# Minibinder design against a peptidoglycan-associated protein

The target was a peptidoglycan-associated protein from a Deltaproteobacteria bacterium, possibly one domain of it.

Target sequence: MKRVGIARWAVLAAGMLVFAQVGCQSKGTSKSDSSSQTGSEFDQGAADSAGSGSRKPVSLETVYFAFNRYDISADAGSKLKENADAIREHADWGTVVVEGNTDERGSEEYNLALGERRANATKRYLVDLGVPASRLRTVSFGETRPAVAGHDESAWRYNRRCDFKTDT

The starting binder had 66 residues in two helices joined by a loop.

Starting sequence: SEKLLQFIMQYIQFKIQERIMTREIMEFMNNGLDDVEEFEELLEEYEEFQDFFQKFKKEFKEFLNQ

Predicted starting complex, target first:
Amino acid sequence: MKRVGIARWAVLAAGMLVFAQVGCQSKGTSKSDSSSQTGSEFDQGAADSAGSGSRKPVSLETVYFAFNRYDISADAGSKLKENADAIREHADWGTVVVEGNTDERGSEEYNLALGERRANATKRYLVDLGVPASRLRTVSFGETRPAVAGHDESAWRYNRRCDFKTDT
Amino acid sequence: SEKLLQFIMQYIQFKIQERIMTREIMEFMNNGLDDVEEFEELLEEYEEFQDFFQKFKKEFKEFLNQ
Repeated sequence: MKRVGIARWAVLAAGMLVFAQVGCQSKGTSKSDSSSQTGSEFDQGAADSAGSGSRKPVSLETVYFAFNRYDISADAGSKLKENADAIREHADWGTVVVEGNTDERGSEEYNLALGERRANATKRYLVDLGVPASRLRTVSFGETRPAVAGHDESAWRYNRRCDFKTDT
Repeated sequence: SEKLLQFIMQYIQFKIQERIMTREIMEFMNNGLDDVEEFEELLEEYEEFQDFFQKFKKEFKEFLNQ
């Protein structure tokens, strides 16, 4: 059952001004913000090499999230399978830091908490894939480390993410 | 200027509501989820709220640019 936000924030509407038409149409359907878009939008993923010698996956893949969400999508899960393999093959990386990030909407406090939830969900997923928990650490930056500057979905969809850093 | 004041007051009301909603979401996240369905409904309401707020911000910016 879906309401246009009538219940909880309708108090705001009661105090709102003459622009009343703003209050009722929320579905600009911009929700088709192409969250599935992130599947094709990887930062080009590490270019895996055919050679096996000294080259390993050159980077860990960033995973992306829908607004207000910290659950792992199918796309993110596929990337995390690749990341898990790379982490297990690279003991020399030591601890891998999972960095949780958000877009700018919301308070700083909220976005720190959301980023932490994203990093923890990502870590848990990697542990379930066989990465030892001792190899993973989480941190949240909330909204303070945008990957793309901007004030609409063209930027926000890239900022709702977990990045990975290696200790090497 | 009276119109500008109305935009400013409305912006403040949106910011107050935003803080209220995100604080409530954090309470659910911090205290464990007794009712997952209620938490999901809150998240959906917040998303709808943000859609309205972003549309308002766009209108406010357009007013300022005239």

The site had two parts: the target's largely hydrophobic N-terminal stretch around W9, and a surface formed by its F67–Y70 loop, its R105–S107 loop and the helix carrying Y110 and R117. All structures and outcomes here came from computation, and none was measured. Each mutant changed binder residues in the template, the best design up to that point, and was compared with it.

## Mutant 1

L33→A + Y46→I gave a large predicted loss, with no reliable pose. Binder L33, in the loop, had only grazed target Y70, while Y46 on helix 2 had packed against target F67 and N68. Isoleucine may have been a poor substitute for that broad ring, though neither change was tested alone.

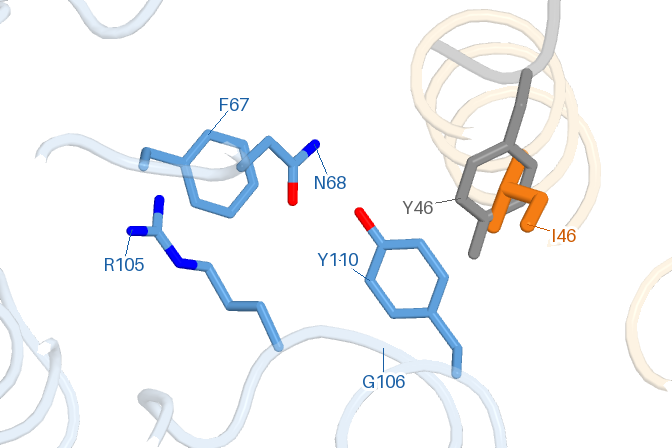
Y46→I near target F67, N68 and Y110, with the old side chain gray, the new one orange and target residues blue. Throughout, dashed lines are the polar contacts of just the one model drawn; the description keeps to bonds found in a majority of the models.

## Mutant 2

Predicted binding was sharply reduced by Q54→V + E59→V, both on helix 2, and the binder could not be placed with confidence. Its Q54 had rested on target R105 and W156, whereas E59 had no regular partner. Valine is shorter and less favorable in helices, so reach and helix stability may both have suffered.

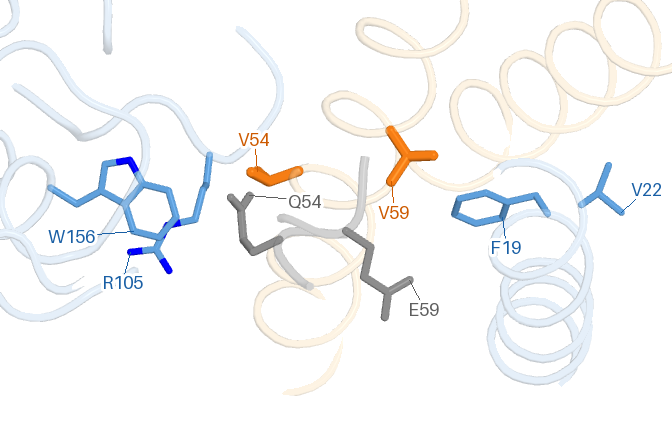
Q54→V + E59→V with target F19, V22, R105 and W156.

## Mutant 3

Q17→M + Q54→K was predicted to destabilize the complex severely, leaving no trustworthy pose. Binder Q17 on helix 1 had lain against target W9, and methionine removed its polar tip. Lysine at 54 brought a positive charge to a position beside target R105, a possible source of repulsion.

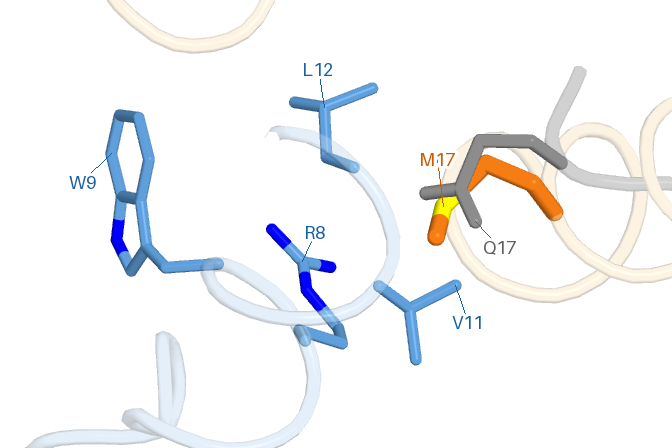
Q17→M with target R8, W9, V11 and L12.

## Mutant 4

The predicted effect of T22→S + E44→K was negative. Serine on helix 1 still packed against target Y110, but without threonine's methyl group. On helix 2, lysine gave up the faint contact E44 had made with target K2. The pose moved and binder F52 left target C24; which change mattered more was unclear.

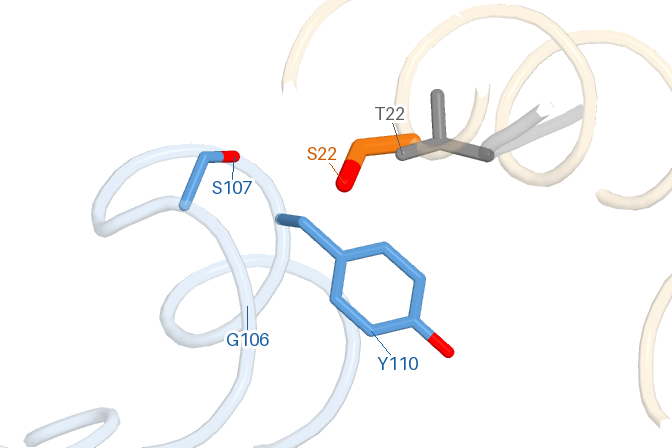
T22→S with target G106, S107 and Y110.

## Mutant 5

With M29→Y + K55→T, predicted binding was greatly reduced and no dependable pose emerged. Binder M29, late in helix 1, had packed on target A113 and R117 and hydrogen-bonded to R117 through its backbone. A rigid ring may not have fitted where the flexible methionine did. K55 on helix 2 had merely brushed target S26.

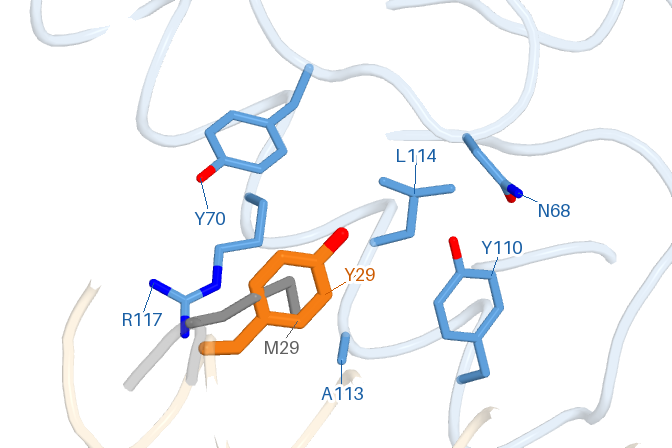
M29→Y with target Y70, Y110, A113, L114 and R117.

## Mutant 6

K3→Q + I25→T, both on helix 1, produced a large predicted loss and an uncertain placement. Binder K3 had no lasting contact, but I25 had sat against target Y110. Offering that ring a smaller, more polar threonine seemed the likelier cause.

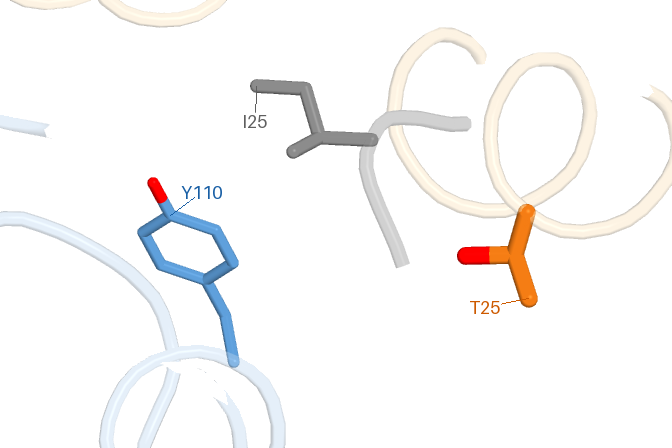
I25→T laid onto the template's pose, with target Y110.

## Mutant 7

For M26→V + E47→P, the predicted effect was strongly negative, and the complex was not modelled reliably. Binder M26 on helix 1 had spanned target E109, Y110 and A113, a long reach for valine. E47 had packed on target F67, and a proline there probably also disrupted the backbone hydrogen bonding of helix 2.

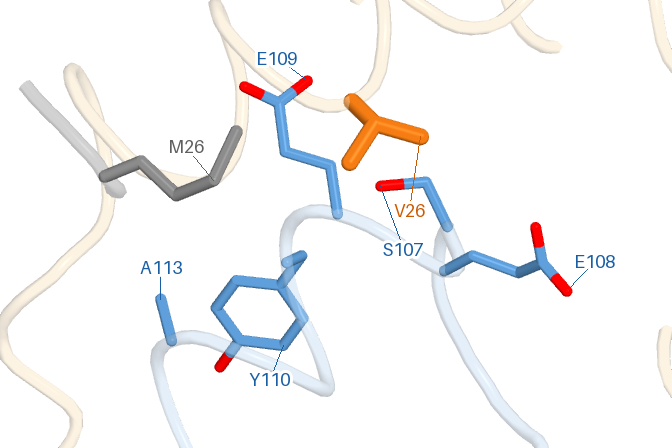
M26→V laid onto the template's pose, with target E109, Y110 and A113.

## Mutant 8

E45→D + Q50→K on helix 2 was predicted to destabilize the complex greatly, and no credible pose remained. Binder E45 had lain along target R8; aspartate kept the charge but shortened the side chain. Q50 had contacted target F67 and R105, so lysine may again have set like charges together.

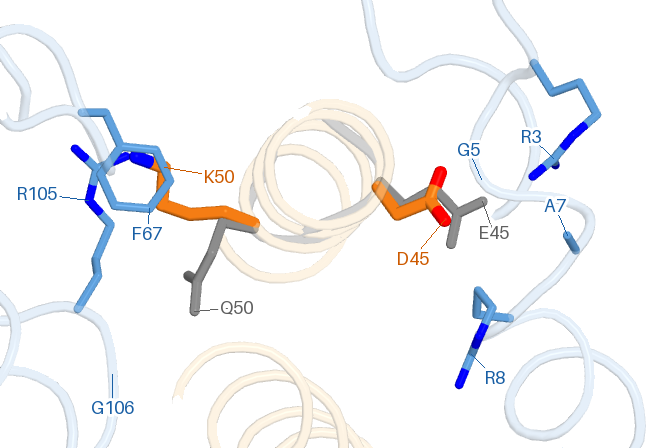
E45→D + Q50→K laid onto the template's pose, with target R8, F67 and R105.

## Mutant 9

A large predicted loss followed M26→L + F52→R, with the binder's position unresolved. Leucine stayed hydrophobic but presented a branched shape to target E109, Y110 and A113. Binder F52 on helix 2 had packed against target W9, C24, Q25 and S26, a patch that may not have tolerated a long, charged arginine.

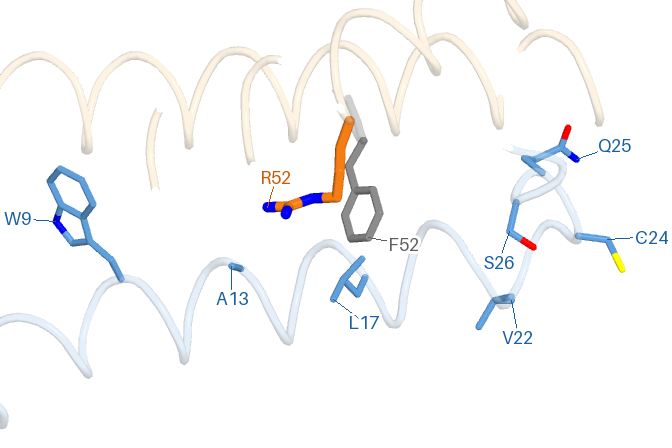
F52→R with target W9, C24, Q25 and S26.

## Mutant 10

T22→K + E48→Y left predicted binding much reduced, without a convincing pose. Lysine put a long cation where binder T22 had met target Y110. On helix 2, E48 had packed on target K2 and V4, and tyrosine added bulk while removing a negative charge from beside that basic N-terminus. Either change could have been responsible.

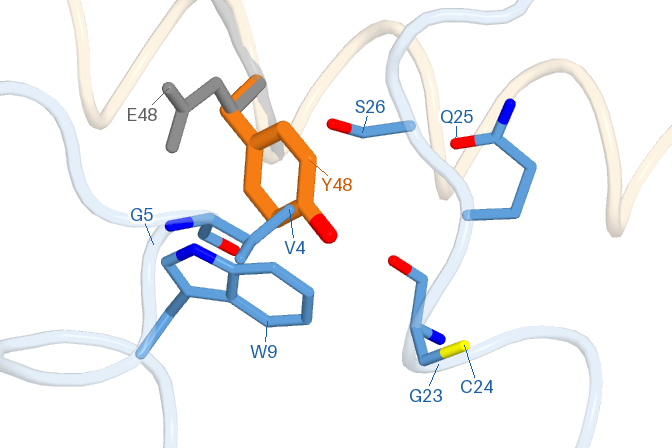
E48→Y laid onto the template's pose, with target V4, G5, W9 and S26.

## Mutant 11

The predicted effect of K55→Y + F56→I, neighbors on helix 2, was strongly negative, and no pose was well supported. Binder K55 had hardly reached target S26, and F56 had no consistent partner, so the contacts did not explain the result.

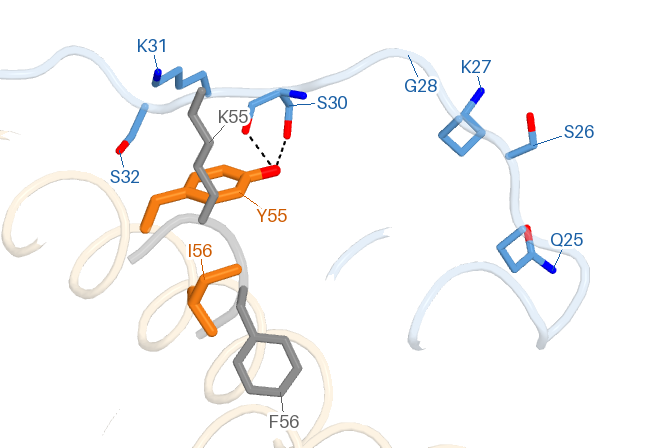
K55→Y + F56→I with target Q25, S26 and K27.

## Mutant 12

Predicted binding was heavily reduced for L43→R + F56→Y, again on helix 2, and the placement became unreliable. Binder L43 had packed on target N68, so arginine may have been repelled by the adjacent target R69. The other change added a hydroxyl to a ring with no steady contact.

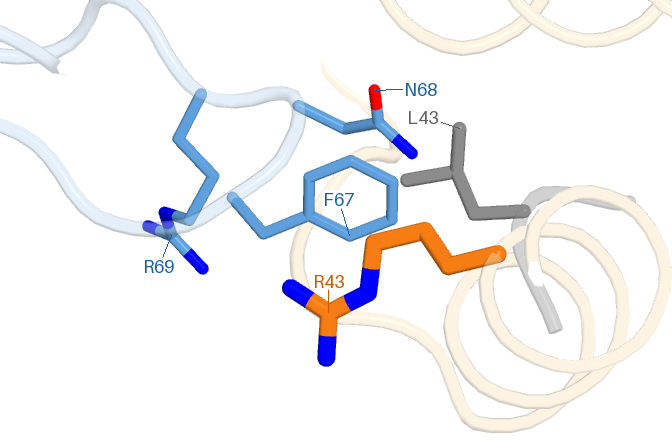
L43→R with target F67, N68 and R69.

## Mutant 13

F7→A + M26→G on helix 1 was predicted to destabilize the complex badly, with no firm pose. Binder F7 had made no regular contact. Glycine removed the side chain that had covered target E109, Y110 and A113, and probably loosened the helix. Like valine and leucine at 26, it came with a second change that shared the possible blame.

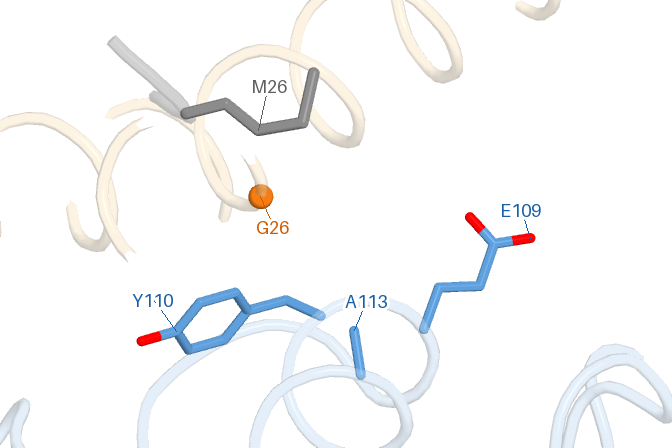
M26→G with target E109, Y110 and A113.

## Mutant 14

F39→W + E47→L on helix 2 brought a large predicted loss, and the binder found no dependable position. Tryptophan enlarged a residue that had only skimmed target Y70. Leucine might have suited target F67, against which binder E47 had packed, so the contacts offered no clear explanation.

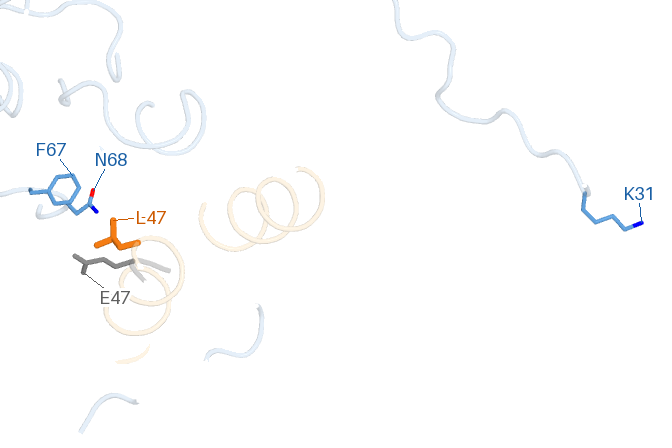
E47→L with target K31, F67 and N68.

## Mutant 15

Predicted binding was improved by D34→E + F52→T. In the binder's loop, D34 had lacked a steady partner, while glutamate, one carbon longer, formed a hydrogen bond with target Y70 and a salt bridge with target R117. Threonine at 52 kept the contact with target W9 but gave up C24, Q25 and S26. The pose shifted, and binder L43 left target N68.

The new polar contacts plausibly contributed, though the changes were not separated, and the large ring at 52 proved dispensable in this combination. Both changes were carried forward as the new template.

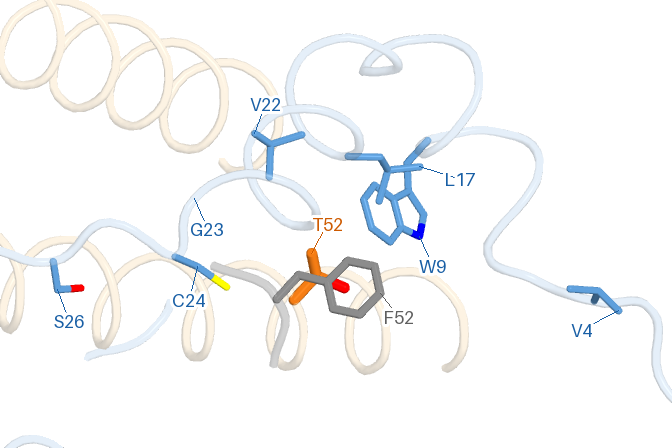
F52→T with target W9, C24 and S26.

## Mutant 16

Q17→N + F49→L caused a large predicted loss. Both smaller side chains, on helices 1 and 2 respectively, still packed against target W9, and N17 also reached target L12. The pose shifted: binder T22 gained packing and a hydrogen bond with target S107, and L43 met target Y110. However, binder E18 lost its packing and hydrogen bond with target G106, and M26 left target Y110. The shorter residues may have seated the helices less well.

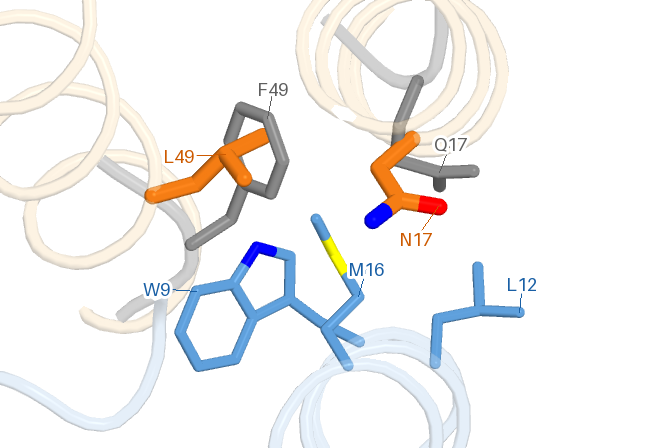
Q17→N + F49→L with target W9, L12 and M16.

## Mutant 17

L42→E + Q66→E was predicted to destabilize the complex strongly, and no secure pose was found. Binder L42 on helix 2 had scarcely touched target R8, and the C-terminal Q66 had no stable partner. These contacts explained little, although a charge replacing leucine may have disturbed the binder's own packing.

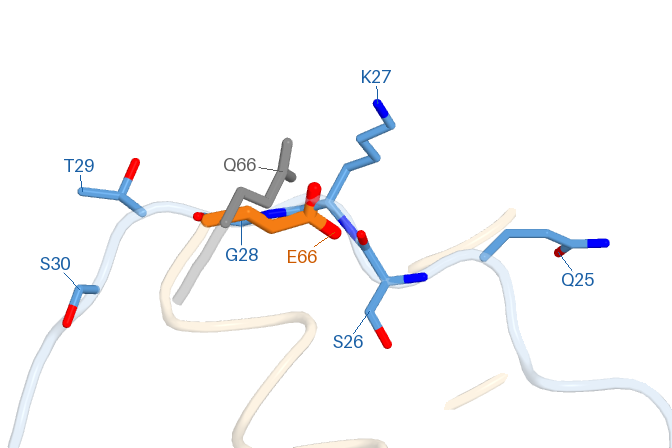
Q66→E laid onto the template's pose, with target Q25, S26 and K27.

## Mutant 18

T22→E + E45→Q gave a predicted gain. Binder T22 had simply packed on target Y110. Glutamate kept that contact, packed on target S107 and hydrogen-bonded to both its backbone and side chain. A long hydrogen-bond acceptor appeared to suit this spot better than the serine or lysine tried earlier, although each was paired with another change.

Binder E45 had by now been packing and forming a salt bridge with target R8, with a backbone hydrogen bond to target W9. Neutral glutamine traded these for packing on W9. As the pose shifted, binder Q17 reached target L12, M29 met target Y70, and N30 hydrogen-bonded to target R117. Binder E18 lost its hydrogen bond to target G106, and M26 left target E109 and A113. Both changes were kept.

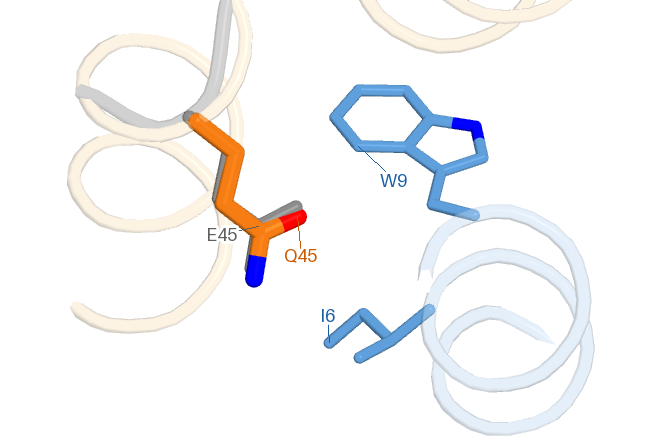
E45→Q with target I6 and W9, the previous binder laid onto the new pose.

## The final design

The best design was mutant 18, carrying T22→E + D34→E + E45→Q + F52→T. Its predicted binding was greatly improved over the start, and its interface was modelled with confidence.

Final sequence: SEKLLQFIMQYIQFKIQERIMEREIMEFMNNGLEDVEEFEELLEQYEEFQDTFQKFKKEFKEFLNQ

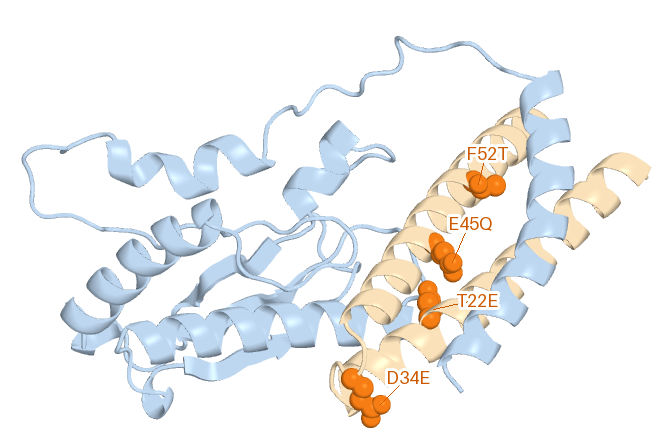
The whole final complex, with the target pale blue, the binder pale orange and side chains that differ from the start as orange spheres.

## What the predictions favored

On the target's N-terminal stretch, the predictions favored broad packing. Binder M21, E24, I25, L42 and Q45 surrounded target W9, with E24 also hydrogen-bonding to it and forming a salt bridge with target R8. Binder Q10, F14, Q17, F49 and F56 covered target L12, M16 and F19.

Around target Y110, they favored sizeable hydrophobic or aromatic side chains at binder 25, 26 and 46, with a glutamate at 22 reaching target S107. Flexible M29 and polar N30 engaged target R117. Binder Y46, E47 and Q50 lay on target F67, uncharged Q50 and Q54 met target R105, and acidic E40 paired with target R69. E34 and T52 arrived with a predicted gain, but neither was among the final model's steady contacts.

The predictions disfavored mutants with positive charges at binder 43, 50 or 54, near the target's arginines, with shorter side chains at 17, 25, 26, 46 or 49, or with a proline in helix 2. Because every mutant combined two changes, these preferences remained inferences about single positions.